Minibinder design against a Crp/Fnr family regulator

The target is a Crp/Fnr family transcriptional regulator from an Anaerolineae bacterium. The site is a largely nonpolar surface formed by several helices and a loop toward the C-terminus, and the binder is a 71-residue minibinder with two helices joined by a loop. Every verdict on binding comes from a predicted interface, so structures and outcomes alike are computed rather than measured.

Target sequence: MTMSTIEKVLFLKTVPLFEQLHSEELVGVAQIAHQVLIRANQTFVEQGDRSEALFIIVAGEANAVIKHVGQVSRVGPKSTIGDIAIVSDGPHSSSYVSTTDITALKIDYDDFWALMNEQPKISFGIIKVLVHHLNVVIEKLQMQQPSRRGLTNMPLDIWNALEQLS

Starting binder: DDSYEAYLLEAMREYVEAFAYYLVVRSFVERLNASEELYELLEEAEERLEQARERFREVLEEAREEEEREQ

Co-folded model of the target and the binder:
Amino acid sequence: MTMSTIEKVLFLKTVPLFEQLHSEELVGVAQIAHQVLIRANQTFVEQGDRSEALFIIVAGEANAVIKHVGQVSRVGPKSTIGDIAIVSDGPHSSSYVSTTDITALKIDYDDFWALMNEQPKISFGIIKVLVHHLNVVIEKLQMQQPSRRGLTNMPLDIWNALEQLS
Amino acid sequence: DDSYEAYLLEAMREYVEAFAYYLVVRSFVERLNASEELYELLEEAEERLEQARERFREVLEEAREEEEREQ
């Protein structure tokens, strides 16, 4: 069943990425969000591929998987996939594999940037949430080594990683 | 021992947060028809990042020296 604009707005209000947005701004997001169906057991985001769209899960579940690490989380309704790639302008850091049929809202990045150019106040709300999400991702990557020795191993790994990116 | 560990982890967290903030704001500045307001955020992000980077570098260096003395 296809969601109406109103149904999309009501759903998008519950999505953390958009928590700083007012209802009138969410109408703009709803208008560029297209409903898609993803069949179970599909890799619909591939680690290393350049991302061109956000996916926001309305119903269903997927696993996030990183090569050489394995399954790192499970995602479901209200989860946003591809938000970090907005910032990096680069490849996805994880693959996502559906475990059920998924109903999602898909937002092309070009349309998202155009919306924020038309309504700049949207960008400030998005910046706040993306900063938080990026922090969490960075910290998770380093916490995979909790049993390593020495007080400075994890902090040094983080220092080296961030200096390489800058 | 407790003091340098606490300072080290705090400095690390501050650098990570400042770095994330800088990356996000920079990306938006590069992709939008940036307003004066957004450029002010970028300047703020750059200053915060530099301060957090210098603090983390200093505390990390002190922590490594402390570990060497304890061995």

Substitutions always refer to the binder, and the starting design is the first running best.

The binder bearing F28M and R31Q is predicted to underperform the running best. In the starting design, Phe28 on the first helix sits in a pocket that includes target Ile86, Trp113, Met116, Ile127 and Leu130. Nearby, binder Arg31 rests on target Trp113 and forms a salt bridge with target Asp89. The pair removes both an aromatic ring and a positive charge, and the variant cannot be placed reliably on the target.

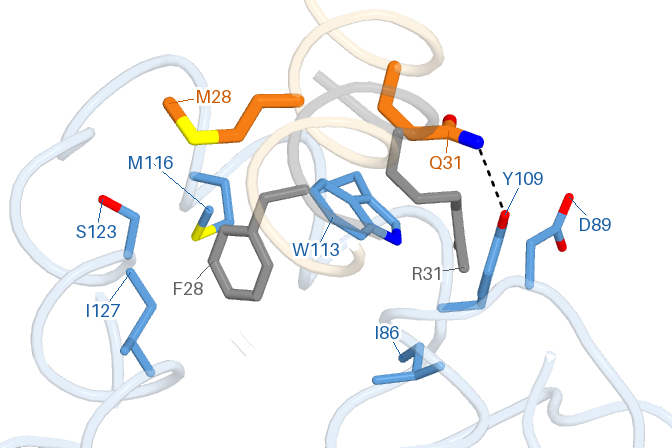
F28M and R31Q near target Ile86, Asp89 and Trp113, with old side chains in gray, new ones in orange and target residues in blue. Each close-up shows one of several predicted models, with close polar atoms joined by dashes; the text follows the consensus of the predictions, so the two can differ.

With L8M and A20G, both on the first helix, predicted affinity stays about level. Binder Leu8 lies against target Pro155, whereas methionine only grazes target Leu151 and Thr152. Glycine at 20 gives up most of the alanine's contact with target Leu134. Binder Leu60 picks up Pro155, which may offset these losses. Neither substitution is kept.

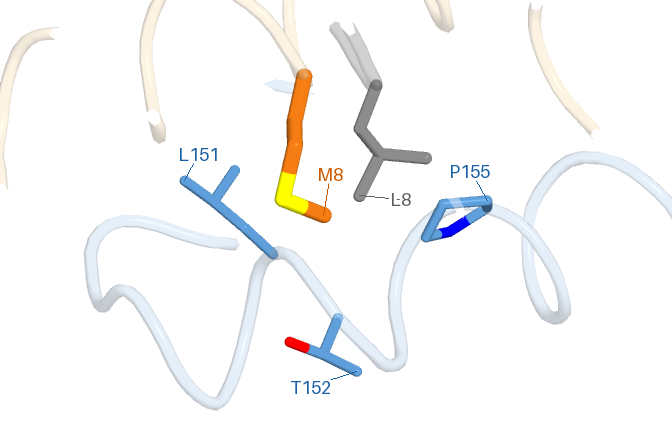
L8M beside target Leu151, Thr152 and Pro155.

Set against the running best, F28M alone gives weaker predicted binding. Again no dependable pose emerges, so losing the ring is enough to unsettle the model even with binder Arg31 intact. Methionine is nonpolar, but its slim, flexible chain probably fills the pocket less well than phenylalanine.

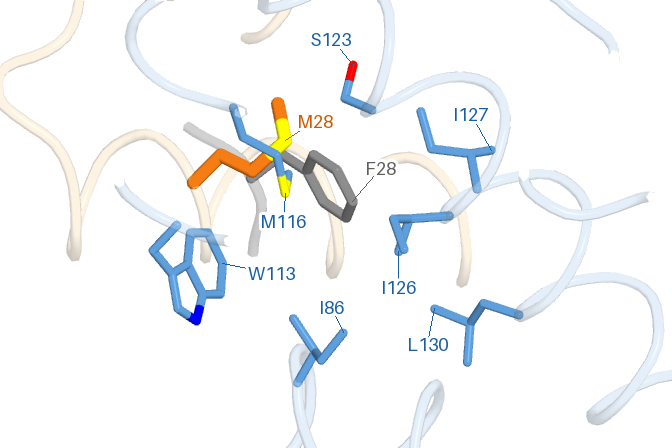
F28M among target Ile86, Trp113, Met116, Ile127 and Leu130.

The modelling suggests that F28Q hinders recognition of the target. This variant also lacks a trustworthy pose. Glutamine shares methionine's lack of a ring and would additionally bury a polar amide among mostly nonpolar side chains.

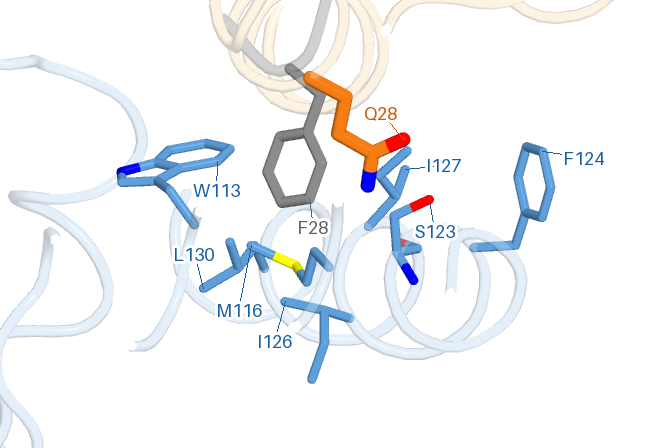
F28Q near target Trp113, Met116 and Ile127, with the variant laid onto the earlier pose.

The M12E variant, built from the running best, is predicted to be by far the stronger binder. Met12, on the binder's first helix, lies against target Met154 and Pro155. Glutamate instead contacts target Gly150 and Leu151 and hydrogen bonds to the Leu151 backbone. This loop plausibly suits a side chain that can accept a hydrogen bond, which methionine does poorly. Elsewhere, binder Leu38 gains target Phe124, while binder Val24 and Phe56 let go of target Leu130 and Pro155, respectively. M12E is carried forward.

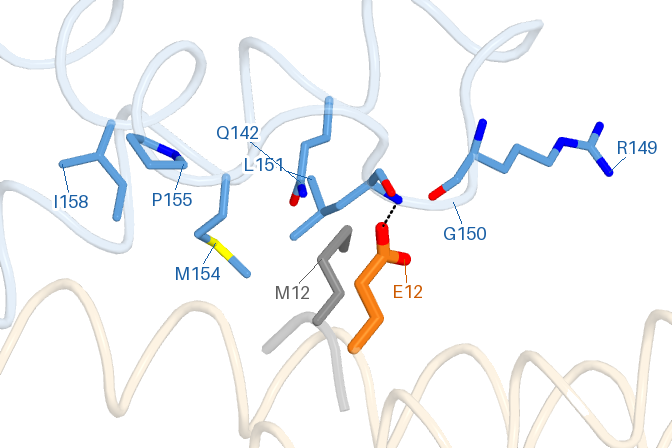
M12E beside target Gly150, Leu151, Met154 and Pro155.

The design with L9R and L23R outperforms the running best in the prediction. Both lie on the first helix. Binder Leu9 has no lasting contact, but Arg9 hydrogen bonds to the backbone of target Gln142 and Gln145, and also to Gln142 through its own backbone. Binder Leu23 touches target Ile158, whereas Arg23 lies on target Trp159 and forms a salt bridge with target Glu163.

Arginine's length and charged tip suit such polar partners, though the gain cannot be assigned to either substitution. The pose also shifts: binder Glu12 now hydrogen bonds to target Gln142 and touches Met154, and binder Val16 reaches target Ile158. Both arginines join the running best.

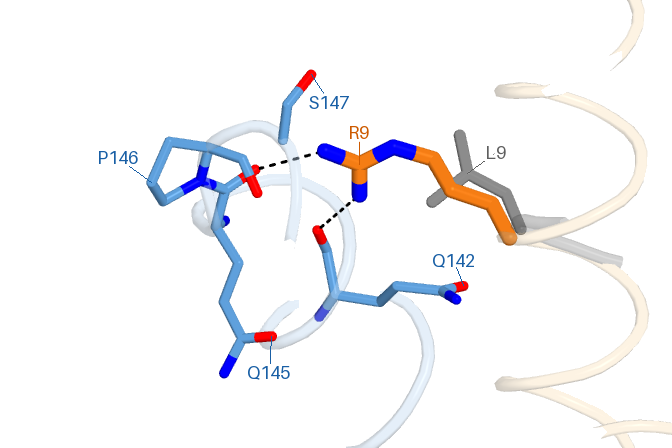
L9R beside target Gln142, Gln145 and Pro146, with the old binder laid onto the new pose.

With Y15S, predicted affinity falls sharply. Tyr15, on the binder's first helix, rests on target Pro155, a common pairing of an aromatic ring with proline. Serine holds no persistent contact and is probably too small to cover that surface. Binder Val24 regains target Leu130, but binder Glu17 loses target Ile138 and binder Leu60 loses target Leu151.

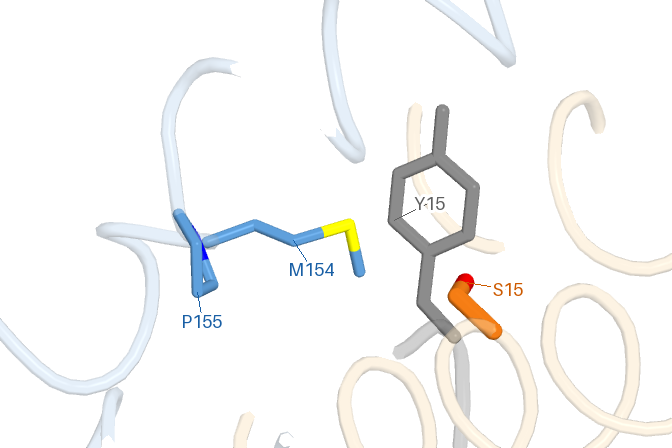
Y15S next to target Met154 and Pro155.

Compared with the running best, V25I is computed to bind more weakly. Val25 on the binder's first helix only brushes target Ile127, and the larger isoleucine makes firm contact with it. However, the backbone hydrogen bond from binder Arg9 to target Gln142 disappears, as does the contact of binder Glu17 with target Ile138. Added bulk here may nudge the helix away from its other partners.

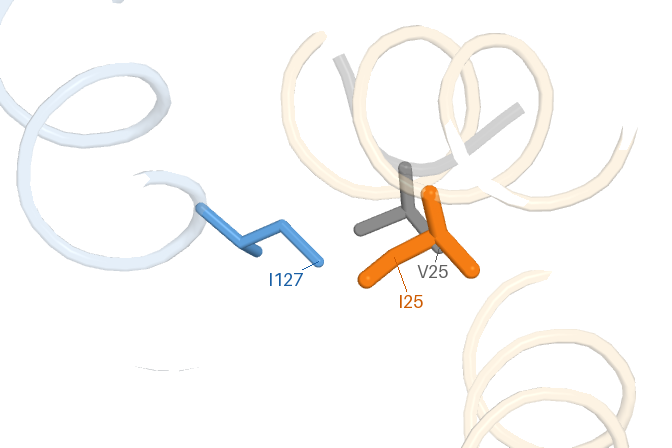
V25I facing target Ile127.

The prediction indicates that V16E impairs recognition of the target. Val16, midway along the binder's first helix, sits among target Ile138, Pro155 and Ile158. Glutamate finds no stable partner, and the binder adopts a different pose. The likely cause is the cost of burying a charge in a nonpolar patch.

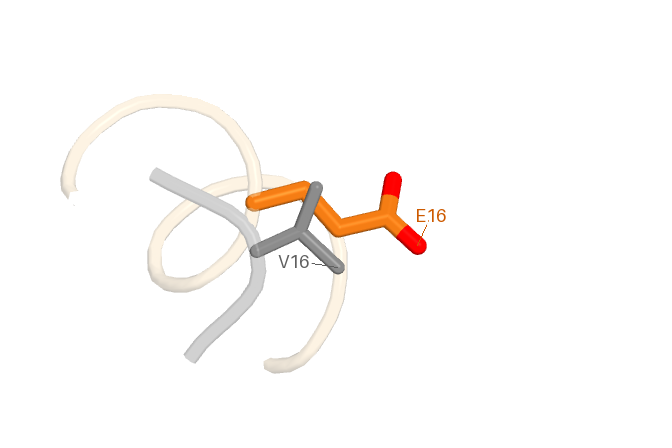
V16E with the old binder laid onto the new pose and no target residue close enough to be drawn.

Made from the running best, the V16I variant is expected to be neither appreciably stronger nor weaker. Isoleucine keeps target Ile138 and Ile158 but drops Pro155, and binder Leu60 loses target Leu151. The patch seems to tolerate another branched nonpolar residue, but the extra carbon reaches no new partner. Valine stays.

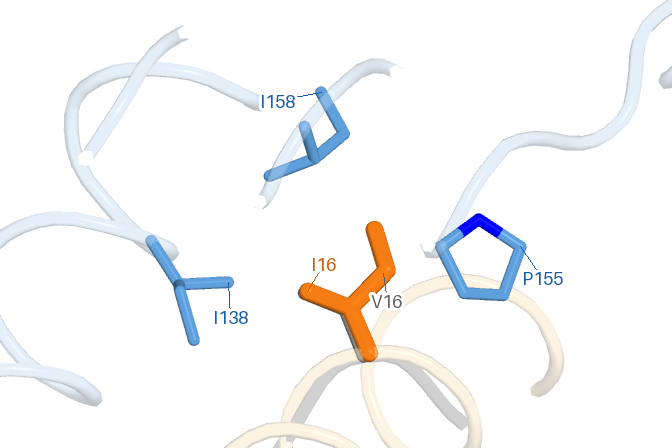
V16I among target Ile138, Pro155 and Ile158.

The binder carrying F19L and V25F performs far below the running best in the model. Binder Phe19, on the first helix, lies against target Leu156 and Trp159, while binder Val25 is only just within reach of target Ile127. The variant has no reliable pose. Losing the ring at 19, crowding at 25, or both could be responsible.

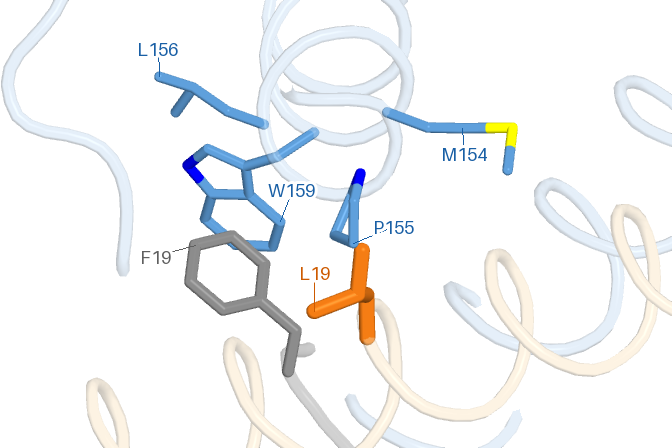
F19L near target Pro155, Leu156 and Trp159, with the variant laid onto the earlier pose.

With E37M and E67Q, both on the second helix, predicted affinity drops steeply. Methionine at 37 contacts target Phe124 just as glutamate does. Binder Glu67 skims target Arg149, and glutamine has no regular contact. Binder Arg9 loses its backbone hydrogen bond to target Gln142, binder Glu12 loses its bond to the same residue, and binder Glu17 leaves target Ile138. Removing negative charge may matter, but the local contacts do not explain so large a fall.

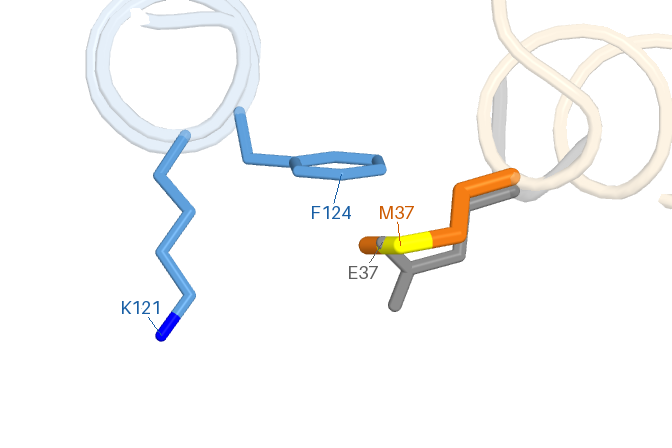
E37M near target Lys121 and Phe124.

Against the running best, the design with F28L and L32R has much weaker predicted binding. Binder Phe28 fills its pocket, and Leu32, in the binder's loop, covers target Trp113, Met116 and Asn117 alongside it. The variant cannot be positioned with any certainty. A smaller residue in the pocket and a charge at its rim could each contribute, and the result agrees with the earlier replacements of Phe28.

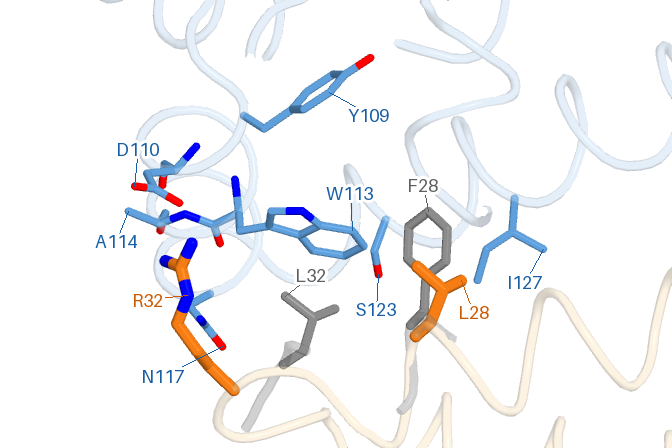
F28L and L32R near target Trp113, Asn117 and Ile127, with the variant laid onto the earlier pose.

The model suggests that E5K weakens recognition of the target. Glu5, near the start of the binder's first helix, makes glancing contact with target Ser147, and lysine has no consistent contact. The Arg9 backbone bond to target Gln142 and the Glu17 contact with target Ile138 are again lost. Because the target loop carries Arg148 and Arg149, charge repulsion is a possible cause.

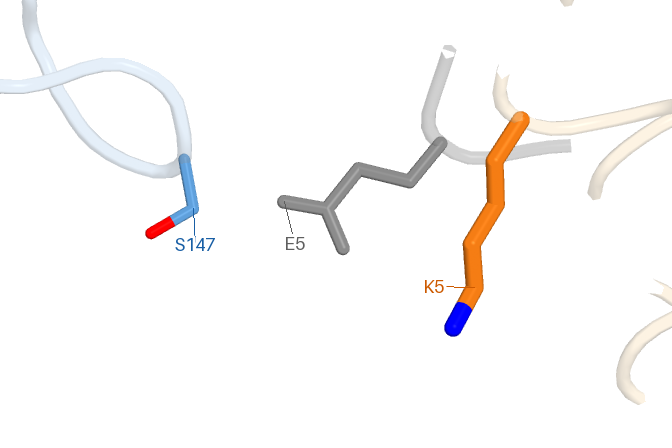
E5K beside target Ser147.

The F56M variant, derived from the running best, is predicted to be the weaker binder. Phe56 on the binder's second helix hardly reaches target Leu151, while methionine settles against it. Yet the Arg9 backbone bond and the Glu12 bond to target Gln142 are lost, along with the Glu17 contact to target Ile138. The ring may help support the first helix, although the contacts do not establish this.

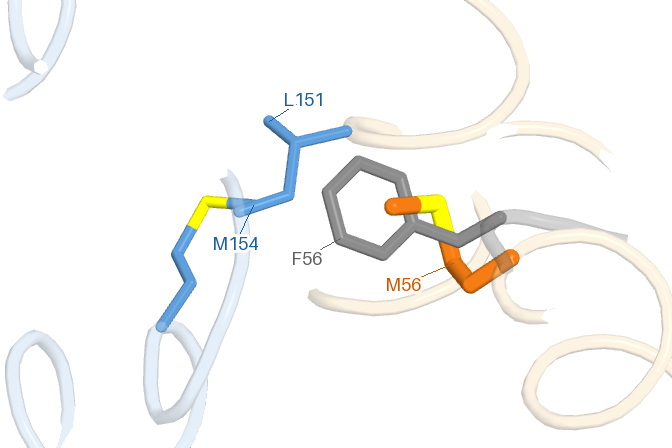
F56M near target Leu151 and Met154.

The binder with V16M is predicted to outperform the running best. Like valine, methionine contacts target Ile138 and Ile158, but it trades Pro155 for Gln142 and Met154. Taken with the glutamate and isoleucine results, this suggests that the patch rewards a nonpolar side chain with a longer, unbranched reach. V16M is carried forward.

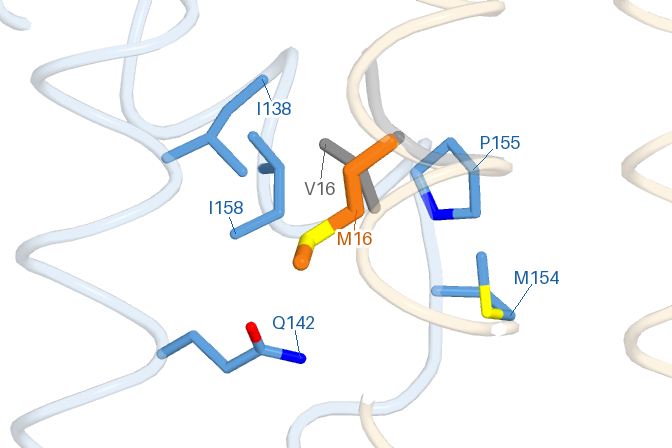
V16M among target Ile138, Gln142, Met154, Pro155 and Ile158.

With R31D, predicted affinity goes far down. In the running best, binder Arg31 lies on target Trp113, and the aspartate variant yields no credible pose. Aspartate is probably too short to cover the tryptophan ring, and it may be repelled by target Asp89, the arginine's salt-bridge partner in the starting design.

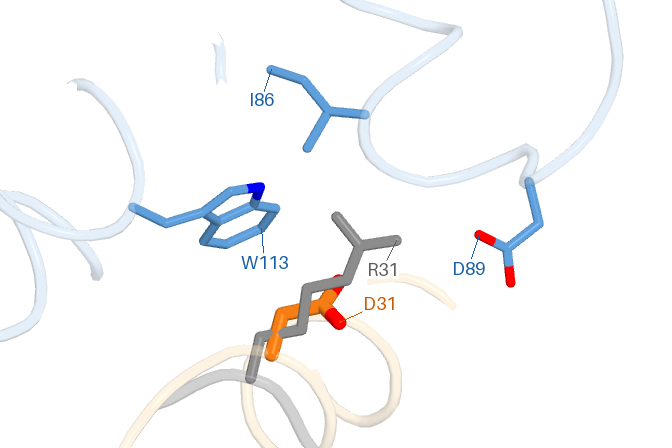
R31D near target Ile86, Asp89 and Trp113.

Relative to the running best, the design with Y15I and R64Y is computed to bind far more weakly. Binder Tyr15 covers target Met154 and Pro155, whereas isoleucine meets target Leu141 and Leu162 in a different pose. Position 64, on the second helix, has no lasting target contact as either residue. The result fits the need for a ring at 15 suggested by Y15S, but R64Y may share the responsibility.

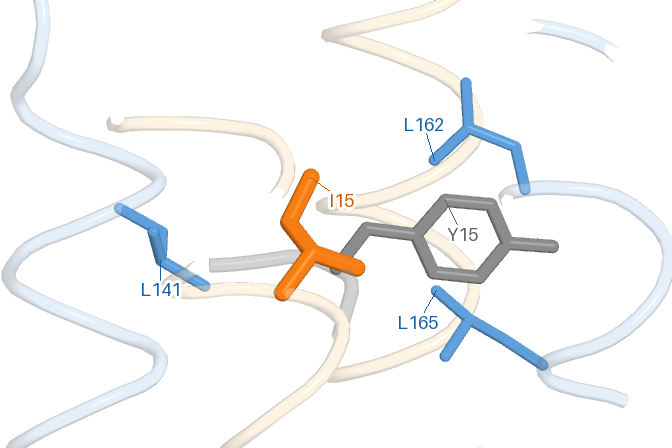
Y15I near target Leu141, Leu162 and Leu165, with the old binder laid onto the new pose.

The best design overall carries L9R, M12E, V16M and L23R. It is predicted to bind far better than the starting design, and its interface is modelled with confidence.

Final binder: DDSYEAYLREAEREYMEAFAYYRVVRSFVERLNASEELYELLEEAEERLEQARERFREVLEEAREEEEREQ

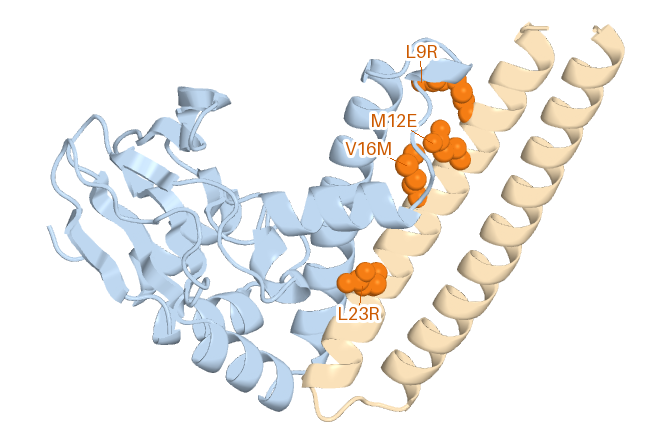
The final complex, with the target in pale blue, the binder in pale orange and side chains that differ from the start as orange spheres.

For this target, the predictions favor a binder whose first helix carries most of the interface. Near the binder's loop, they favor Phe28 in the pocket between target Trp113 and Ile127, with Arg31 and Leu32 over Trp113. Further along the site, they favor an aromatic Tyr15 on target Pro155 and a long, nonpolar Met16 between target Ile138, Met154 and Ile158. Around target Gln142 they favor hydrogen bonding from binder Glu12 and Arg9. Binder Phe19 and Arg23 lie on target Trp159, though neither is tested alone and the Arg23 salt bridge is absent from the final model.

The predictions disfavor removing the rings at binder positions 15, 28 and 56, placing an acid at 16 or 31, placing lysine at 5, and adding bulk at 25. A closer local contact is best judged by what happens across the whole interface, especially whether the hydrogen bonds to target Gln142 and the contact of binder Glu17 with target Ile138 survive.